The binder covers a mostly helical surface of a UPF0033 domain-containing protein from Thermoproteaceae, where nonpolar side chains lie among polar ones beside two proline-containing loops. It is an 82-residue minibinder with three helices.

Target sequence: MEQQLIKKGERYVLDLRGLICPYPQIYTVKALQKVERGAIIDILIDNPASCNTVPSVAEKNGHKVIDNVKEDKYWKITVQKS

Starting binder: SEREKRREAERLRRMMREFMRAYMRLHREARRMLRREERGEVEPGKEKLDGLSARELLRIFSADQFRLTMRDYEEQIRRALQ

Folding the sequences together gives this model.
């Protein structure tokens, strides 16, 4: 399963739609390990269980959850690498 | 419609079962990795599963996270059938 962390301008995008727990949490932690301090990542989630667990795991790993917005069919969770 | 409600509930139950299976496997493997570290068979943090160390995996796959995730699935299923 290839989950790509893609830089779009000044931000990164991590598209995790279609995945179920625990893979969104795993890929979130891995992406945060790959980016520089202060980087902003938009994480896309369409699994209702993940909309709470992904922000939780980011905070448990010392990072800042900036925003968690429900779009039409998915959530966009914005995290800053601390 | 009632048919849409049943389809959503079935989808959620399938996702819950897949989560349970993944949790059981990854938690068990992470604990095996940790035991090897404790026995001195591998250097702490050197062995990876899905790109994460034993401690990183166990931080994601805590017993509390399992219980909360299962409760979230059960609540979502209940709501879908209402």
């Amino acid at each position: 399963m290839e989950q790509q962390l893609i830089k779009k301008g000044e931000r990164y995008v991590l598209d995790l739609r279609g995945l179920i727990c625990p893979y969104p949490q795993i890929y979130t932690v891995k992406a945060l390990q790959k980016v520089e301090r202060g980087a902003i990542i938009d994480i896309l989630i369409d699994n209702p269980a993940s909309c709470n667990t992904v922000p939780s795991v980011a905070e448990k790993n010392g990072h800042k959850v900036i925003d968690n917005v429900k779009e039409d069919k998915y959530w966009k969770i914005t995290v800053q690498k601390s | 419609s009632e048919r849409e409600k049943r389809r959503e509930a079935e989808r959620l139950r399938r996702m819950m079962r897949e989560f349970m299976r993944a949790y059981m496997r990854l938690h068990r493997e992470a604990r095996r990795m940790l035991r090897r570290e404790e026995r001195g068979e591998v250097e702490p943090g050197k062995e990876k599963l899905d790109g994460l160390s034993a401690r990183e995996l166990l931080r994601i796959f805590s017993a509390d996270q399992f219980r909360l995730t299962m409760r979230d699935y059960e609540e979502q299923i209940r709501r879908a059938l209402q």

All structures and outcomes here are model predictions, untested by experiment. Each mutant is compared with the parent sequence, the best design so far, and only favorable mutants are carried forward.

## E18A

Problem: What happens when a glutamate in the binder's first helix shrinks to alanine?

Solution: E18A is computed to be neutral. Both side chains only graze target I20, so the glutamate seems to contribute little here.

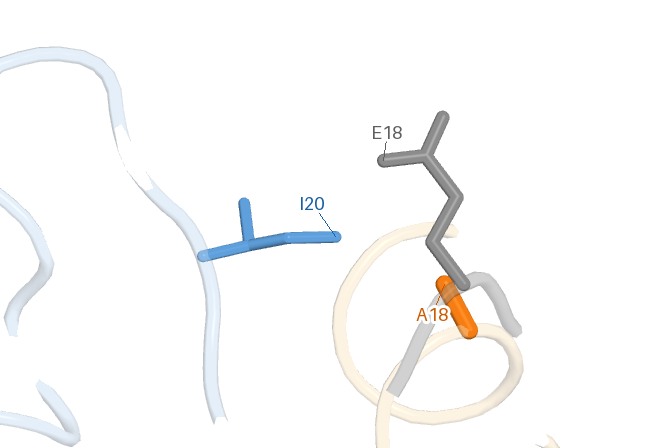
E18A beside target I20, with the old side chain gray, the new one orange and target residues blue. The close-ups each come from a single predicted structure, whose polar contacts are dashed; the discussion ignores those that don't recur across predictions.

## L52Y

Problem: How does tyrosine compare with leucine at binder loop position 52?

Solution: L52Y is computed to be unfavorable. Leucine rests against target I26 and K30, while the tyrosine mutant cannot be placed reliably on the target. The ring may be too bulky, though no dependable structure confirms this.

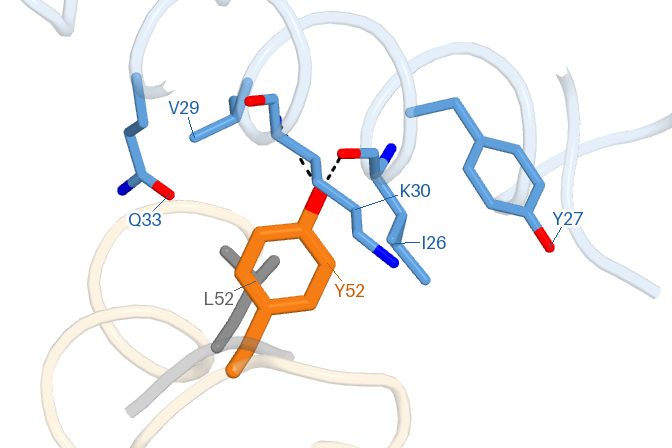
L52Y with target I26, K30 and Q33.

## D50L

Problem: What if a nearby loop aspartate becomes leucine?

Solution: D50L is computed to be favorable and enters the parent sequence. The backbone hydrogen bond to target K30 remains, and leucine adds packing against target I26, plausibly covering nonpolar surface better than a carboxylate can. Binder A22 and L26 also meet target Y23, and binder Y73 gains a hydrogen bond to target N47.

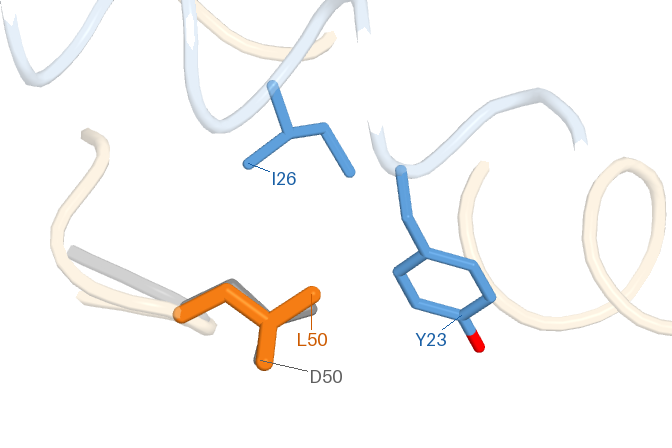
D50L with target Y23 and I26.

## Q76K

Problem: What does a positive charge do at position 76, in the binder's third helix?

Solution: The computed effect of Q76K is neutral. Glutamine and lysine both lie against target P48, a contact that either side chain's methylene groups could supply.

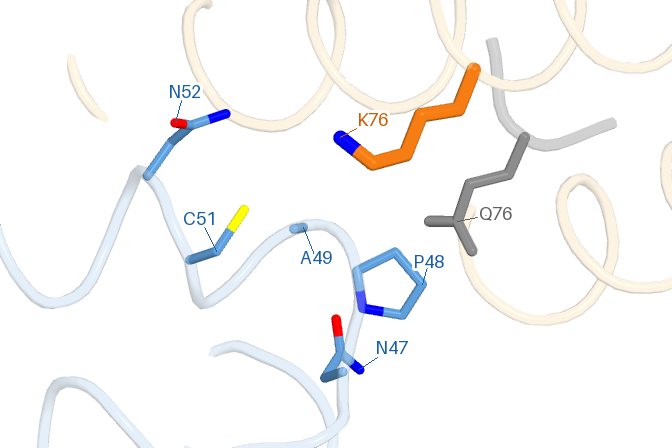
Q76K with target P48 and its neighbors.

## R25K

Problem: How does lysine compare with arginine at position 25 of the first helix?

Solution: R25K is computed to make little difference. Arginine's hydrogen bond to target Y23 disappears, and lysine finds no lasting partner. Binder D72 gains packing and a hydrogen bond with target N52, which may compensate.

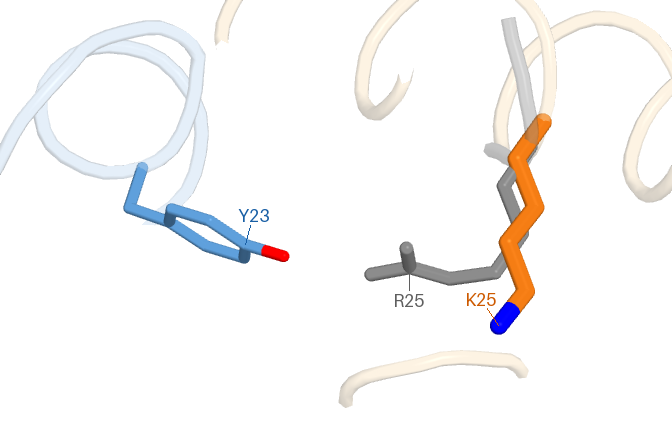
R25K beside target Y23.

## E56K

Problem: What follows from reversing a charge in the binder's second helix?

Solution: E56K is computed to be unfavorable. Glutamate accepts a hydrogen bond from target Q33, which a lysine side chain cannot do. The mutant's placement is too uncertain, however, to establish the cause.

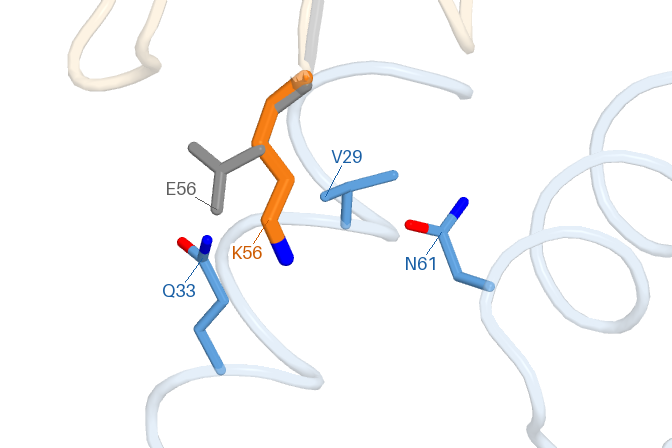
E56K with target V29, Q33 and N61.

## Q65S and T69K

Problem: How do serine and lysine fare together in the third helix?

Solution: Q65S with T69K is computed to be unfavorable. Serine gives up glutamine's packing against target T53 and its hydrogen bond to target S56. Lysine trades threonine's contact with target C21 for packing against target A49 and a hydrogen bond to its backbone. Binder I60, Y73 and Q76 also lose contacts, and neither change can be blamed alone.

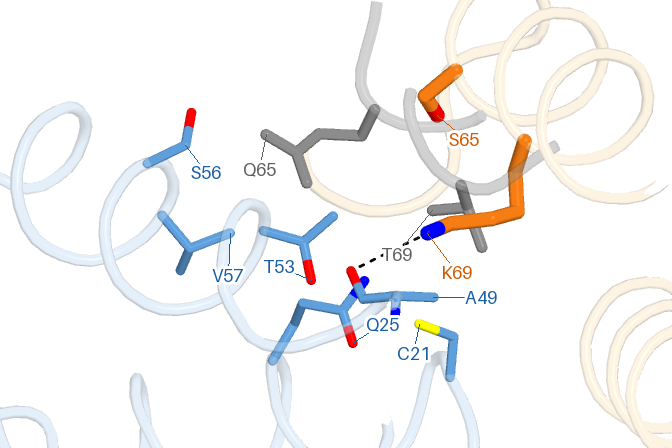
Q65S and T69K with target C21, A49, T53 and S56.

## F19D

Problem: What happens when aspartate replaces a phenylalanine in the first helix?

Solution: Computed to be favorable, F19D joins the parent sequence. Aspartate still touches target C21 and adds a hydrogen bond to its backbone, suggesting that this loop offers a polar partner the ring could not satisfy. Binder L68 and D72 gain contacts with target T53 and N52, respectively, while binder A22 leaves target Y23.

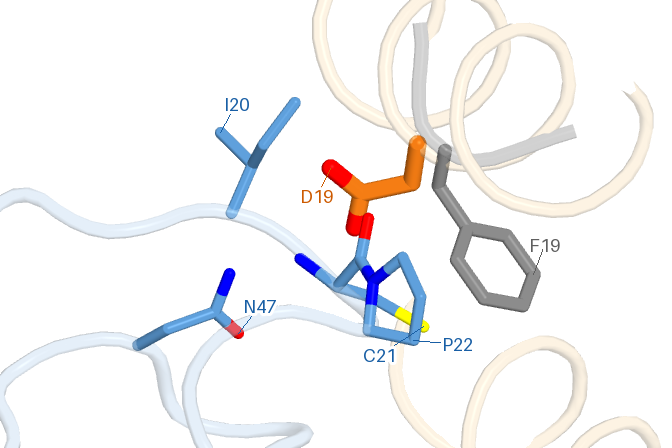
F19D with target I20, C21, P22 and N47.

## L52Q and F61W

Problem: What do glutamine and tryptophan do at these two binder loop positions?

Solution: Together, L52Q and F61W are computed to be strongly unfavorable. Glutamine exchanges leucine's packing against target I26 and K30 for a hydrogen bond to target Q33. Tryptophan keeps phenylalanine's contact with target P22 but loses target I26. Hydrogen bonds from binder L50 and E56 also vanish. Uncovering target I26 is a plausible cost, and both changes take part in it.

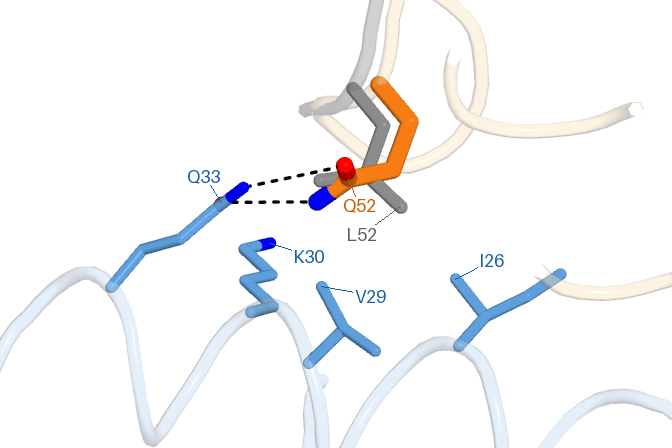
L52Q with target I26, V29, K30 and Q33.

## L68M

Problem: What if a third-helix leucine becomes the more flexible methionine?

Solution: L68M is computed to be neutral. Leucine touches target T53, and methionine also reaches target N52 and S56. Extra nonpolar contact with these polar residues may be worth little.

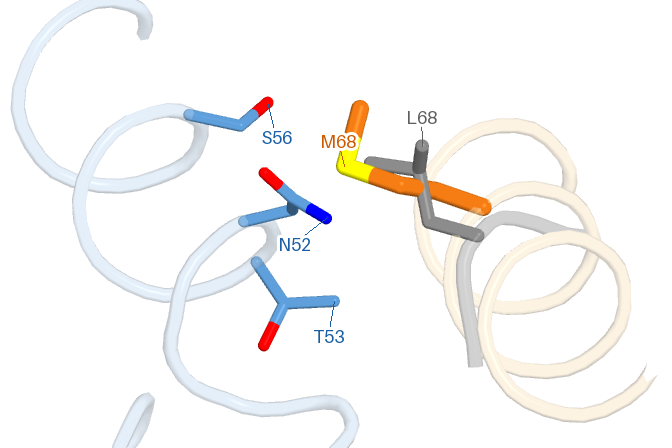
L68M with target N52, T53 and S56.

## T69M

Problem: How does methionine fare in place of the neighboring threonine?

Solution: T69M is computed to be favorable and is kept in the parent sequence. In the current parent, threonine contacts target A49, whereas methionine spans target A49 and C21. Its long, uncharged side chain probably fills space between the two target loops, outweighing the contact lost between binder F61 and target I26.

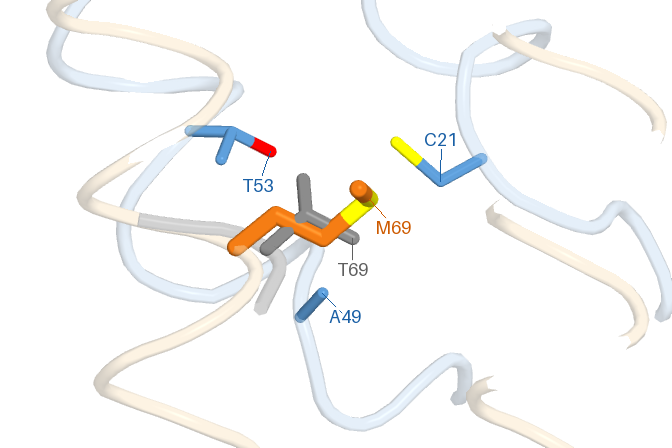
T69M with target C21, A49 and T53.

## P44E

Problem: What happens when a binder loop proline becomes glutamate?

Solution: P44E comes out neutral in the computation. Neither residue holds a contact with the target. Binder D72 and Q76 lose packing against target N52 and P48, at no evident cost.

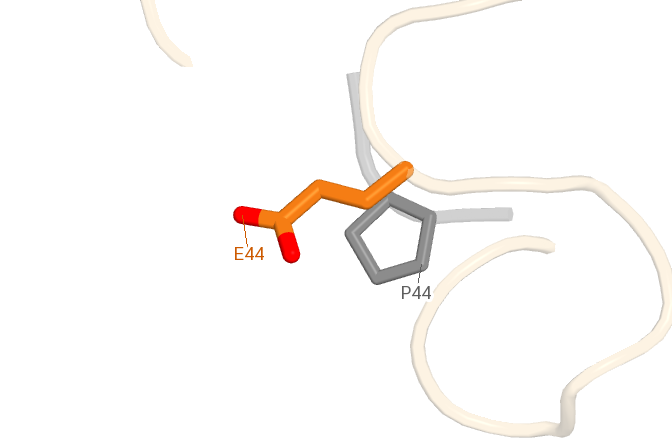
P44E, with no target residue near enough to draw.

## I60E

Problem: How does glutamate compare with isoleucine in the second helix?

Solution: I60E is computed to be unfavorable by a wide margin. Isoleucine nestles among target Q25, I26, V29 and V57. Glutamate retains packing only with V29, although it hydrogen-bonds to target N61 and, through its backbone, to target Q25. Binder L57, S62 and Q65 lose contacts too. The new bonds apparently cannot repay placing a charge in a largely nonpolar site.

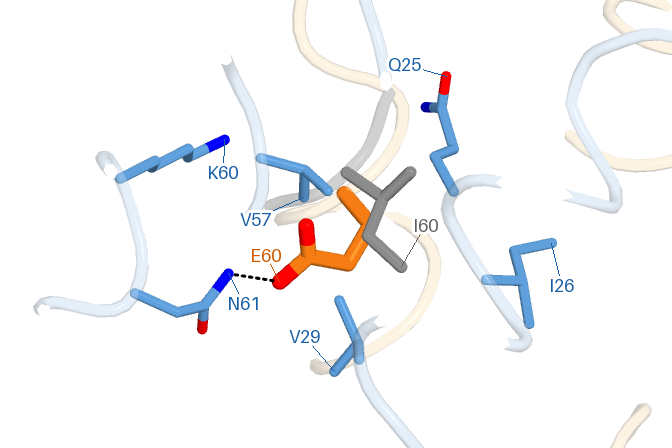
I60E with target Q25, I26, V29, V57 and N61.

## D19Y and L26I

Problem: What results from putting tyrosine and isoleucine into the first helix?

Solution: D19Y plus L26I is computed to be strongly unfavorable. Tyrosine still touches target C21 but lacks aspartate's hydrogen bonds to that residue's backbone and to target N47. Isoleucine only brushes target P22, where leucine lay against target P22 and Y23. Binder M15, Y23 and L50 also shed contacts. Either change, or both, could be responsible.

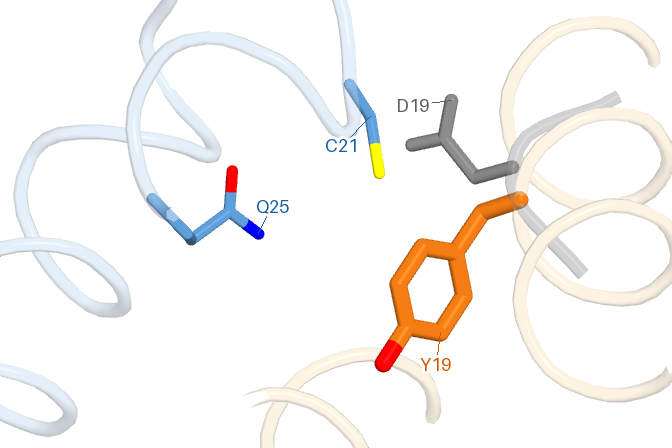
D19Y with target C21 and Q25, the old binder superimposed on the new pose.

## D72T

Problem: What if a third-helix aspartate becomes threonine?

Solution: D72T is computed to be strongly favorable, giving a new parent sequence. Threonine preserves the packing and hydrogen bond with target N52 and adds contact with target A49. Its hydroxyl and methyl groups seem to suit this mixed surface without burying a charge. Meanwhile, binder F61 regains target I26, and binder Q65 loses packing against target T53.

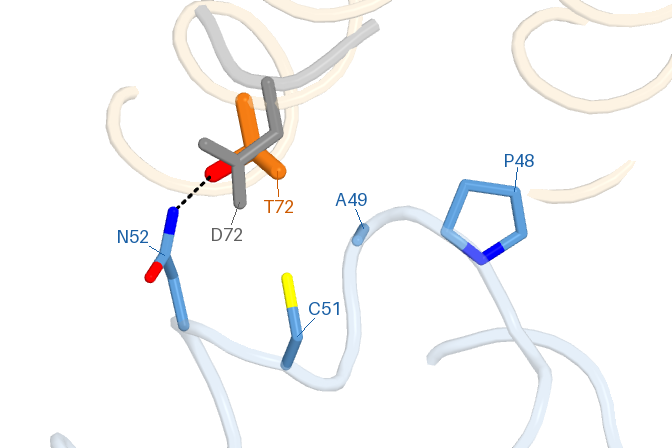
D72T with target P48, A49, C51 and N52.

## F61L and Q76K

Problem: How does a loop leucine combine with a third-helix lysine?

Solution: F61L with Q76K is computed to be favorable, and both enter the parent sequence. Leucine keeps phenylalanine's contacts with target P22 and I26. Lysine stays against target P48 but drops glutamine's hydrogen bond to its backbone. Contacts elsewhere are both gained and lost, offering no clear explanation. Q76K was neutral in an earlier parent, but neither change is isolated in this one.

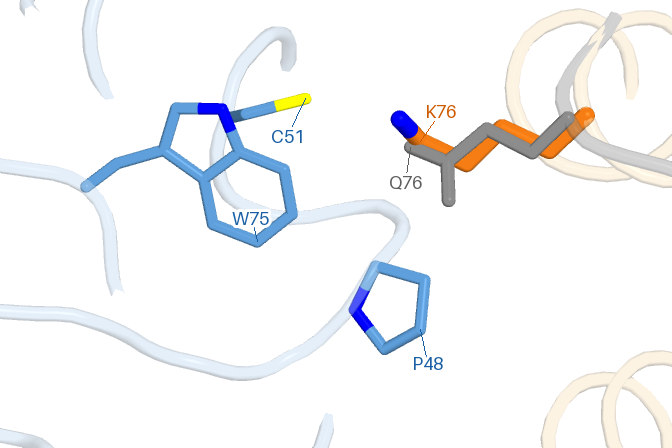
Q76K with target P48, C51 and W75.

## L26V

Problem: What does shortening a first-helix leucine to valine do?

Solution: L26V is computed to be neutral, with both side chains resting against target P22 and Y23. Binder E56 and L57 recover contacts, while the backbone of binder I60 loses its hydrogen bond to target Q25.

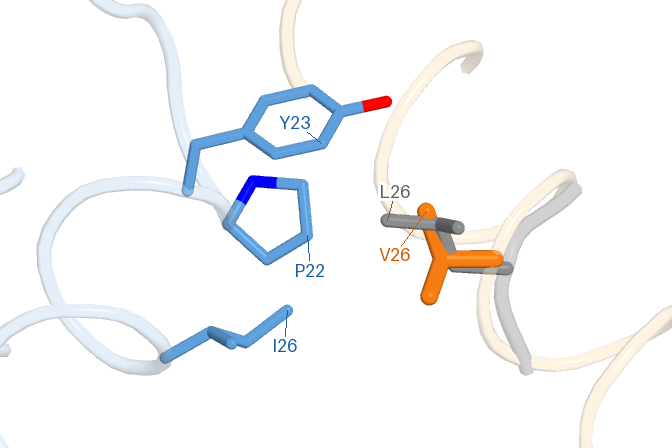
L26V with target P22, Y23 and I26.

## Q65M

Problem: How does methionine compare with glutamine at position 65 of the third helix?

Solution: The computed result for Q65M is essentially unchanged. Glutamine hydrogen-bonds to target Q25, S56 and the T53 backbone, and touches target V57. Methionine lies against target T53, S56 and V57, so packing may substitute for the lost bonds.

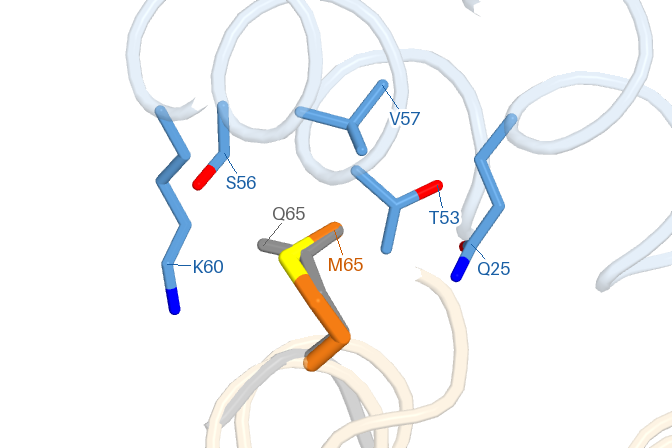
Q65M with target Q25, T53, S56 and V57.

## R39Q

Problem: What happens when a first-helix arginine becomes glutamine?

Solution: R39Q is computed to be neutral, consistent with neither side chain having a regular partner on the target.

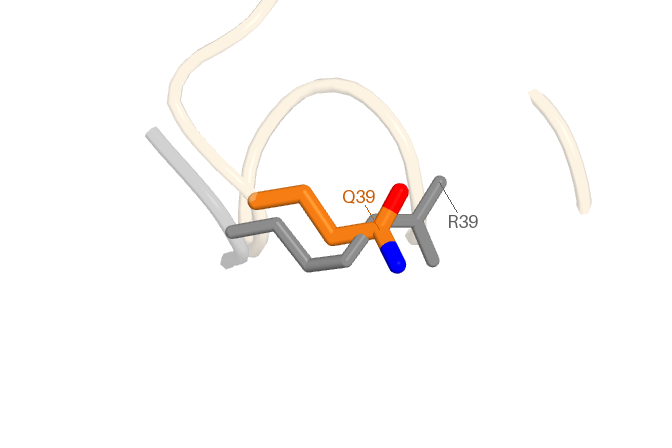
R39Q, with no target residue within drawing distance.

## What this target wants

The best design carries F19D, D50L, F61L, T69M, D72T and Q76K, and is computed to be far more favorable than the start.

Final binder: SEREKRREAERLRRMMREDMRAYMRLHREARRMLRREERGEVEPGKEKLLGLSARELLRILSADQFRLMMRTYEEKIRRALQ

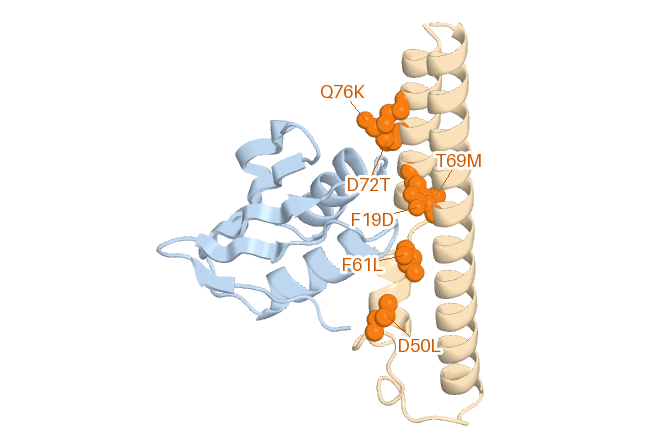
The final complex, with the target pale blue, the binder pale orange and side chains that differ from the start as orange spheres.

The predictions favor aliphatic side chains at binder positions 50, 52, 60 and 61, covering the target from P22 through I26 to K30. At the target's loops, they favor methionine at binder position 69, bridging target C21 and A49. Small polar residues suit sites with a partner close by: binder D19 sits against target C21 and hydrogen-bonds to target N47, while binder T72 bonds to target N52 and touches target A49.

Binder positions 18, 25, 26, 39, 44, 65, 68 and 76 each tolerate the single change tried. The predictions argue against glutamate at binder position 60, tyrosine at 52 and lysine at 56, and against the pairs Q65S/T69K, L52Q/F61W and D19Y/L26I. Overall, they favor adding hydrogen bonds where the nonpolar packing around them can be kept.